The starting design is a nanobody against the PB1 domain of auxin response factor 8 from rice (Oryza sativa subsp. japonica).

Target sequence: PGQCKVFIESDTVGRNLDLSSLASFEQLYGRLSEMFCIDSAELRSRVLYRGATGEVRHAGDEPFSEFIKLARRLTILTDAG

Starting design: QLQLVESGGGLVQPGGSLRLSCAASGFTVGSGVWAWVRQPHGKGLEYIATIIGRSSTTWYSDSVKGRFTISRDNAKNTLYLQMNSLKPEDTAMYYCARLERGRTLLEAGYKGQGTQVTVSS

The predicted pose of the binder on its target:
Amino acid sequence: PGQCKVFIESDTVGRNLDLSSLASFEQLYGRLSEMFCIDSAELRSRVLYRGATGEVRHAGDEPFSEFIKLARRLTILTDAG
Amino acid sequence: QLQLVESGGGLVQPGGSLRLSCAASGFTVGSGVWAWVRQPHGKGLEYIATIIGRSSTTWYSDSVKGRFTISRDNAKNTLYLQMNSLKPEDTAMYYCARLERGRTLLEAGYKGQGTQVTVSS
């Protein structure tokens, strides 16, 4: 409950993140910024998440309370081009 | 303006194969997040497969993993779904989609007309 795996896009190794320790998307982006050394402003457009059914969404457009119930894996998109 | 035209569906026997195409305009399939979803008759949309355009990273639902392959051709701006070992449960209208801010892939996944796949002996 609240445990989530976080991946940089194309990485095979994820990092654990306890979503229950967070209260907002602002806190989420700050935490991810610390974990991956990415500017939190850039993260607003770069985080996808998947729920238990494999459904994919951009994080940040729904209530945070809904997000933490659904999210199981996060993927941070890279500018790999 | 995003426009999507799905094609390649048809009637096929169990165990058979089909390759679906999704001709896209308005956005390149080489960027963004693209997916196939399906709608069995009388049911809601189901997620099948996703490809991240810049990296070609792919994800699959458990129901199709190992049998279906999502891919794209940047020169033709076309997304593909190769479907092998087809089962009657795969019978559905198939749609391609591009992920939009504020929507799930399922909320966005019927902009095209879809292409019908029917798996029956």

All structures and outcomes here are computed predictions, and none has been checked by experiment. Numbering is sequential along each chain, with no antibody scheme applied. Residues belong to the binder unless marked as the target's.

The binder sits along a strand of the target. L99 lies against target V56, R57 and H58, W59 against target R50 and V56, and L105 against target V56. Y47 meets target G54, while T104 and L106 meet target E55. R101 and G102 make polar contacts with target D61, and I52 and S55 engage target E9 in another loop. This design is the current lead.

## Candidate 1

Looking at S31G + G102L, the predicted binding verdict is unfavorable. In the current lead, S31 has no stable contact, and G102 hydrogen-bonds to target D61 through its backbone. The candidate has no reliable pose, so the contacts cannot show which mutation costs it, or why.

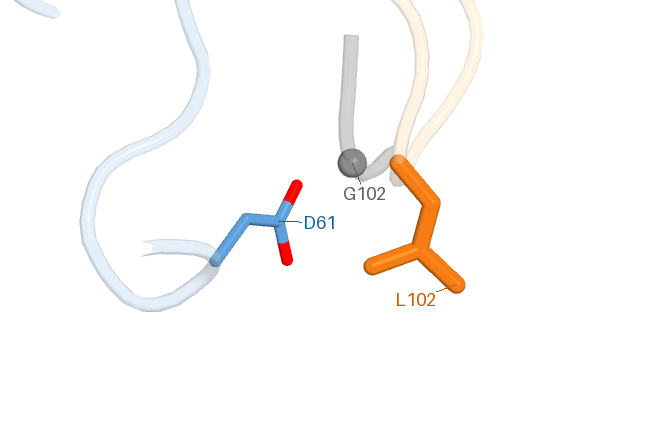
G102L beside target D61, with the old residue in gray, the new one in orange and the target in blue. Throughout, dashed lines are the polar contacts of just the one model drawn; only those that persist from model to model count as bonds in the text.

## Candidate 2

The verdict on S55H + G102E is reduced binding in the model. S55H replaces a small hydrogen-bond partner of target E9 with a ring, and G102E puts an acid near target D61. Crowding and charge repulsion are both plausible, but the pose is too uncertain to confirm either.

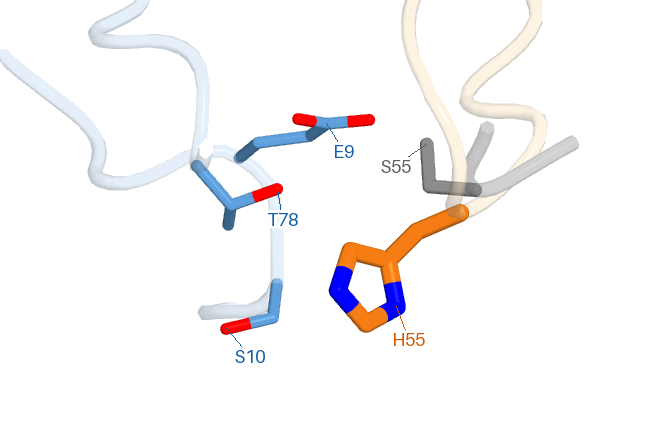
S55H with target E9, S10 and T78.

## Candidate 3

In the presence of S55R + R101H, predicted binding appears diminished. R101 forms a salt bridge with target D61 and hydrogen-bonds to the backbone of target R44 and A59. A shorter, mostly neutral histidine probably cannot do both, and R55 may be too long for the space by target E9. No dependable pose emerges.

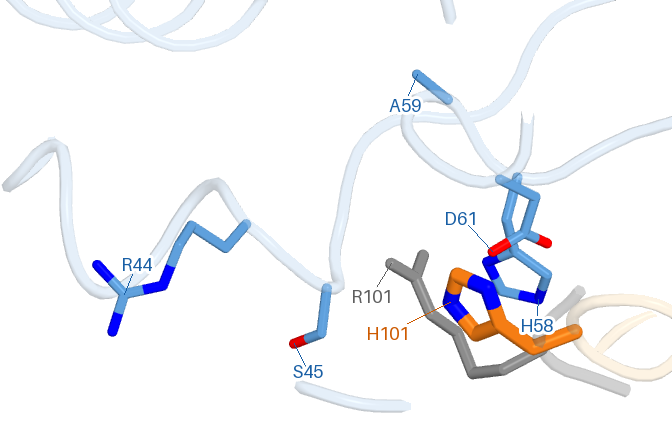
R101H with target R44, H58, A59 and D61.

## Candidate 4

Looking at L99H + R101S, the computed verdict on binding is unfavorable. Histidine brings polarity to the spot where L99 covers the target strand, and serine lacks the reach and charge that R101 offers target D61. Either could matter, as the model cannot place this candidate with confidence.

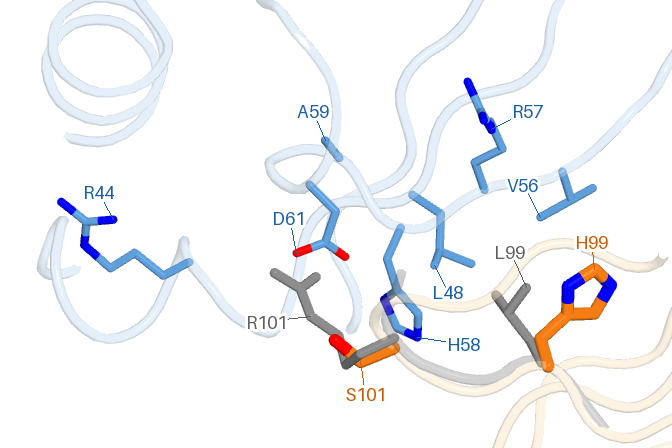
L99H + R101S laid onto the current lead's pose, with target R44, V56, R57, H58 and D61.

## Candidate 5

The verdict on R101K + L106S is essentially unchanged predicted binding. K101 rests against target R44 and H58 and makes a backbone hydrogen bond with the latter, but the salt bridge is gone. S106 loses touch with target E55, Y47 with target G54, and L99 with target R57 and H58, while I52 gains target L48. The new contacts may offset the losses. Neither mutation is kept.

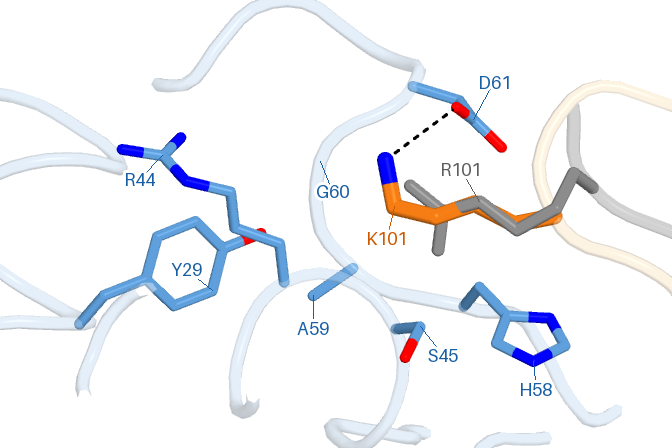
R101K with target R44, H58 and D61.

## Candidate 6

With S55K + T104D present, modelled binding appears diminished. T104 hydrogen-bonds to target E55, so an aspartate here may be repelled. S55K removes the hydroxyl beside target E9, and its complementary charge does not rescue the pair. The binder's placement is uncertain.

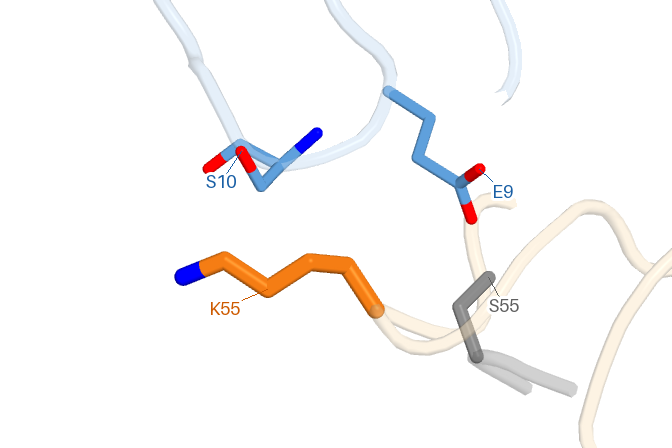
S55K with target E9 and S10.

## Candidate 7

For T57S + T104K, the predicted binding verdict is unfavorable. T57 only grazes target S10, whereas T104 touches both target E55 and R57. Those opposite charges may make either charge awkward at position 104, though there is no trustworthy pose to check this against.

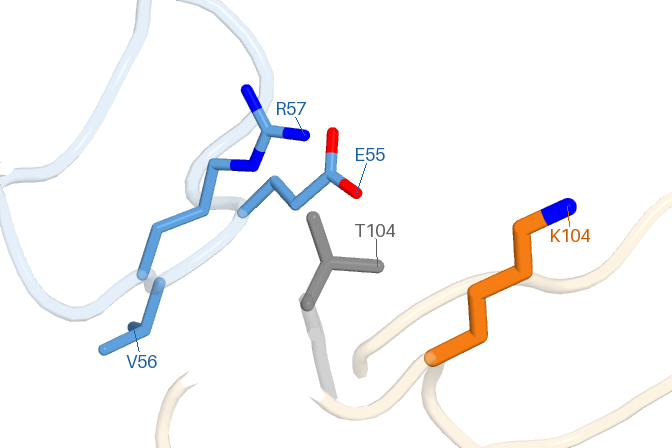
T104K laid onto the current lead's pose, with target E55, V56 and R57.

## Candidate 8

The computed verdict on L99A + L106I is reduced binding. Alanine removes most of the side chain that covers target V56 through H58, and isoleucine moves the branch point beside target E55. Lost packing is a reasonable inference, but the complex is not clearly defined.

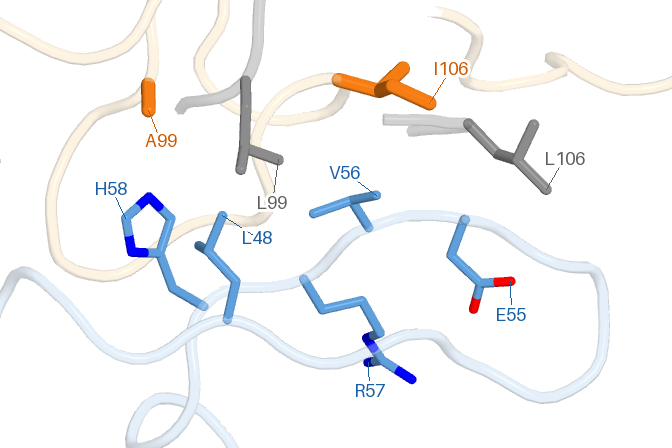
L99A + L106I with target E55, V56, R57 and H58.

## Candidate 9

In the presence of E100L + L106I, binding appears diminished in the model. E100 only brushes target H58, and no reliable pose explains the drop. L106I is shared with candidate 8, which makes it a suspect without isolating it.

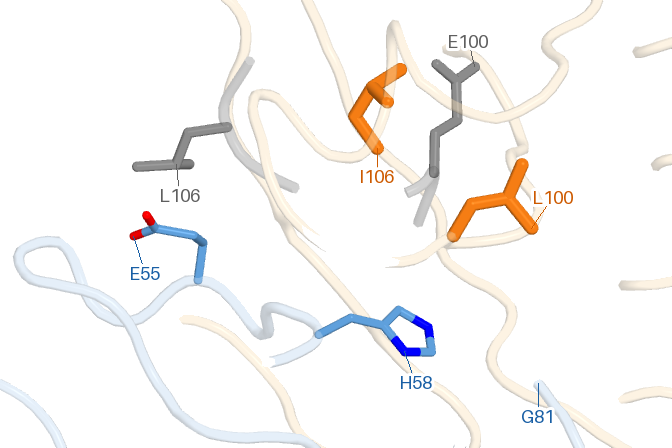
E100L + L106I with target E55, H58 and G81.

## Candidate 10

Looking at R54K + T104Y, the predicted binding verdict is neutral. K54 forms a salt bridge with target D79, which R54 hardly reaches. Y104 gives up target E55 and instead hydrogen-bonds to target R57, still lying against it. The rearranged contacts bring no net gain, so the starting design remains the current lead.

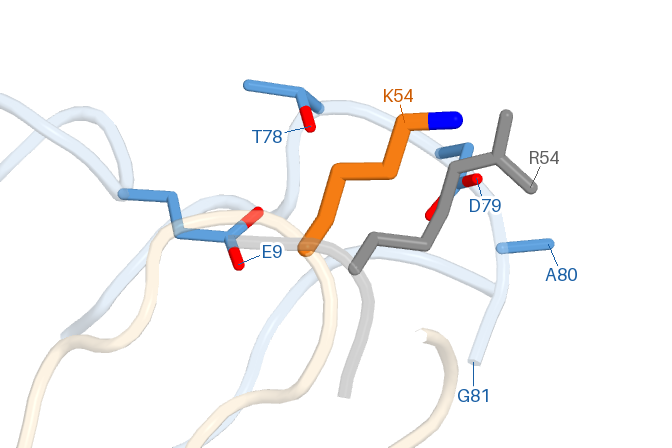
R54K with target E9, T78 and D79.

## Candidate 11

The verdict on W59Y + L106Q is lower predicted binding. Tyrosine offers less ring surface than W59 spreads over target R50 and V56, and glutamine replaces a nonpolar neighbor of target E55. Both may loosen the packing, although the new contacts cannot be read with confidence.

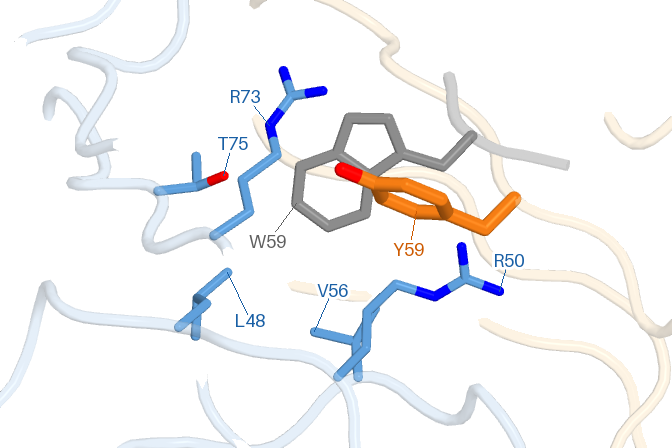
W59Y with target R50, V56 and T75.

## Candidate 12

With L99W + G102K in place, computed binding appears diminished. Tryptophan may be too bulky for the leucine's seat on the target strand. Lysine could in principle pair with target D61, but the model finds no convincing pose to support that.

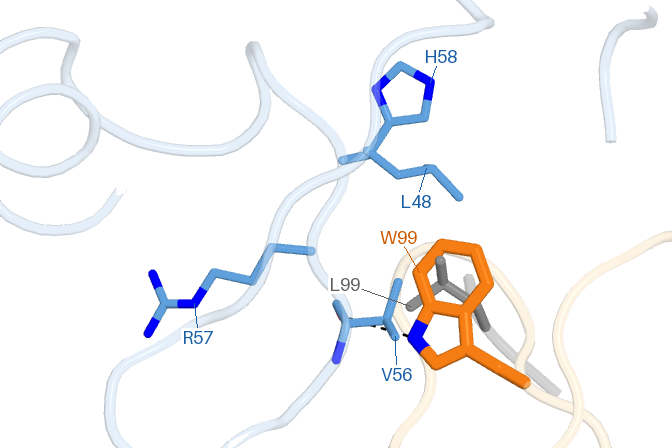
L99W with target L48, V56, R57 and H58.

## Candidate 13

Looking at S56G + G102L, the predicted binding verdict is strongly favorable. L102 keeps the backbone hydrogen bond to target D61 and adds packing against that residue. Y60 gains a backbone hydrogen bond to target R50, while R101 loses its bond to target A59. Position 56 has no lasting contact before or after.

G102L also appears in candidate 1, which fares worse, so the accompanying mutation matters. Glycine at 56 may let its loop settle differently, or glycine at 31 may be harmful. Both S56G and G102L carry forward in the new current lead.

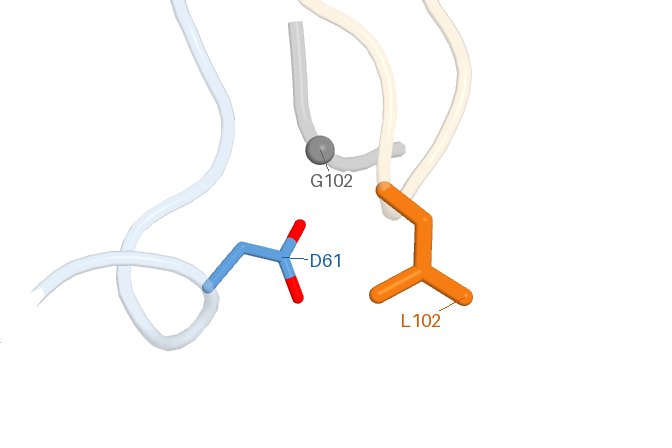
G102L with target D61.

## Candidate 14

The verdict on R101F + L106Y is sharply reduced binding in the model. F101 holds none of arginine's contacts with target R44, H58 and D61, and Y106 only skims target E55. L102 also loses its hold on target D61, suggesting that R101 helps position the loop. A new contact between R54 and target D79 does not compensate.

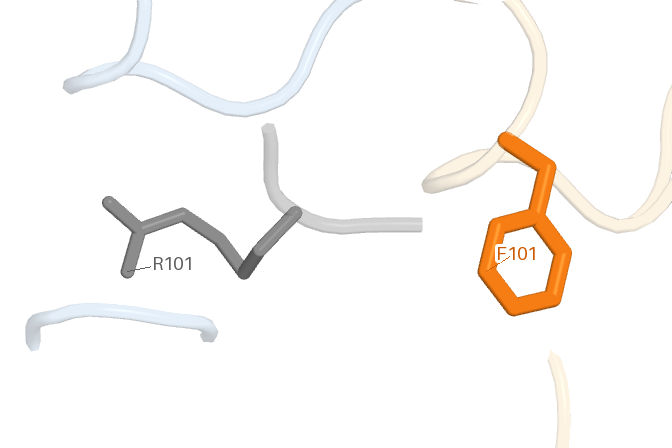
R101F, with the current lead laid onto the candidate's pose and no target residue near enough to draw.

## Candidate 15

In the presence of R54H + W59S, predicted binding appears greatly diminished. In the current lead, R54 hydrogen-bonds to target T78 and W59 spans target R50, V56 and T75. Serine probably leaves that patch uncovered, and histidine may fall short of target T78. The candidate has no settled pose.

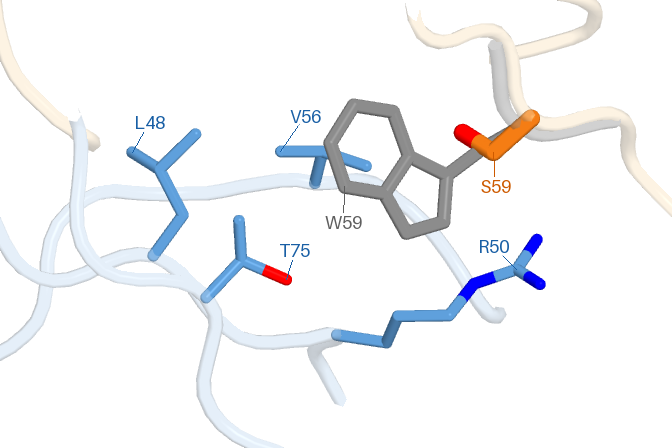
W59S laid onto the current lead's pose, with target L48, R50, V56 and T75.

## Candidate 16

For W59E + R101W, the computed binding verdict is strongly unfavorable. An acid replaces the broad ring over target V56, and a neutral ring replaces the charged partner of target D61. Disturbing both regions at once may explain why no credible pose remains.

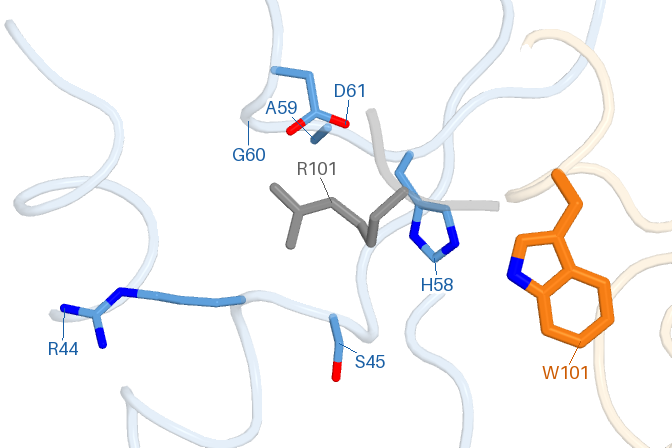
R101W laid onto the current lead's pose, with target R44, H58 and D61.

## Candidate 17

The verdict on W59L + R101K is much weaker predicted binding. Leucine stays hydrophobic and lysine stays positive, yet the binder cannot be placed reliably. R101K is part of the neutral candidate 5, so suspicion leans toward the lost tryptophan surface, though that comparison involves a different background and partner mutation.

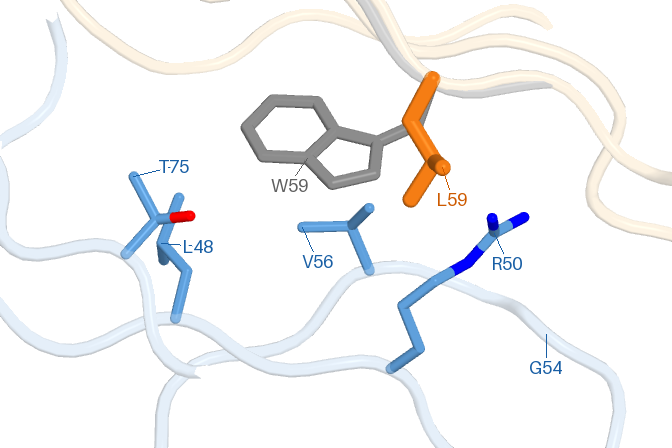
W59L laid onto the current lead's pose, with target R50, V56 and T75.

## Candidate 18

In the presence of I52L + T57N, modelled binding appears enhanced. L52 lies against target E9 and L77, just as I52 does. N57 hydrogen-bonds to the backbone of target E9, which T57 scarcely contacts, and R54 gains a salt bridge with target D79. The longer reach of asparagine's amide plausibly suits this loop, but the two mutations are not separated. Both are kept, and this candidate becomes the current lead.

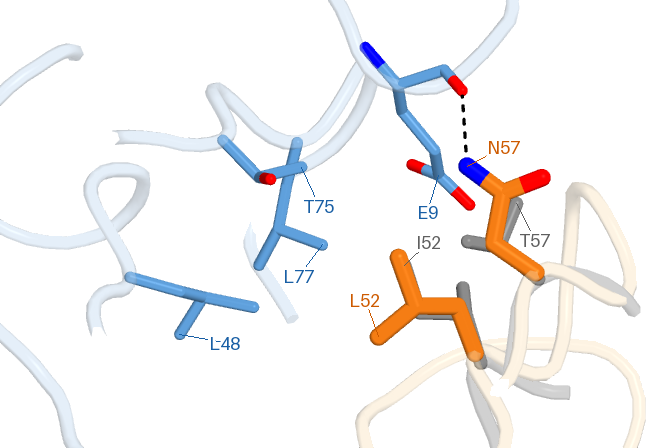
I52L + T57N with target E9, L48, T75 and L77.

## Candidate 19

Looking at W59S + R98L, the predicted binding verdict is strongly unfavorable. Serine removes the ring covering target R50, V56 and T75, and a leucine side chain cannot replace R98's hydrogen bond to the backbone of target G81. With the pose unresolved, either loss may contribute.

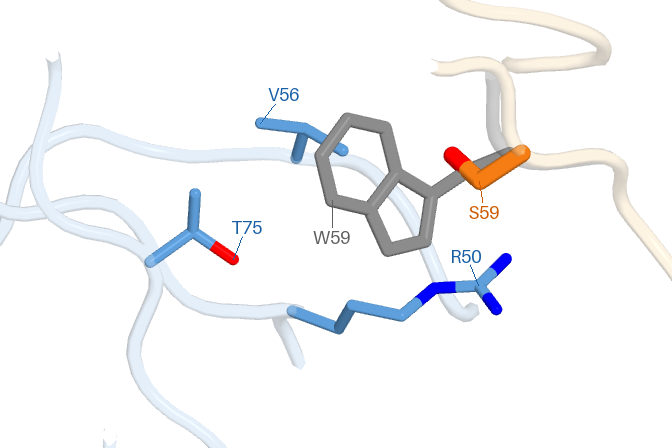
W59S laid onto the current lead's pose, with target R50, V56 and T75.

## Final design

Candidate 18 is the best overall. It carries I52L + S56G + T57N + G102L and is predicted to bind far better than the starting design, with a confidently modelled interface.

Final sequence: QLQLVESGGGLVQPGGSLRLSCAASGFTVGSGVWAWVRQPHGKGLEYIATILGRSGNTWYSDSVKGRFTISRDNAKNTLYLQMNSLKPEDTAMYYCARLERLRTLLEAGYKGQGTQVTVSS

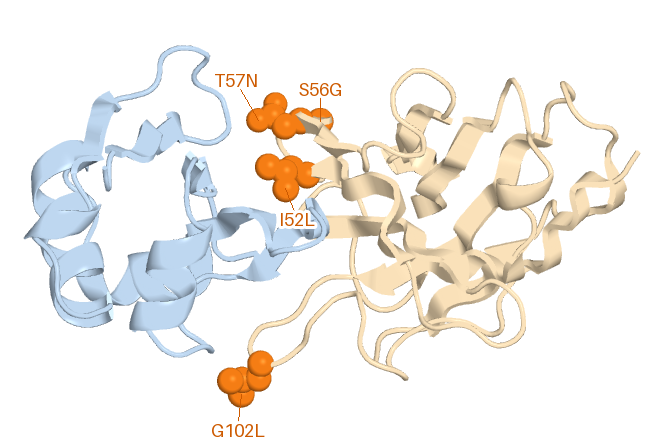
The whole final complex, with the target in pale blue, the binder in pale orange and side chains that differ from the start as orange spheres.

## What the target wants

The predictions favor broad packing across the target's strands, with tryptophan at 59 over target R50, V56 and T75, and leucine at 99 along target V56 through H58. V33, Y47, T50, L52 and L106 extend this surface.

At target D61, they favor a long positive side chain at 101, with arginine supplying the salt bridge. Leucine at 102 adds packing and is favored together with glycine at 56. At target E9, they favor small, neutral hydrogen-bond partners: serine at 55 and asparagine at 57, the latter paired with leucine at 52. R54 and R98 hold the target's C-terminal tail.

The predictions argue against replacing W59 or L99, removing the positive charge at 101, enlarging 55, or placing a charge at 102 or 104. Each of these lessons comes from paired mutations, so the support is firmest for keeping the favored combinations together.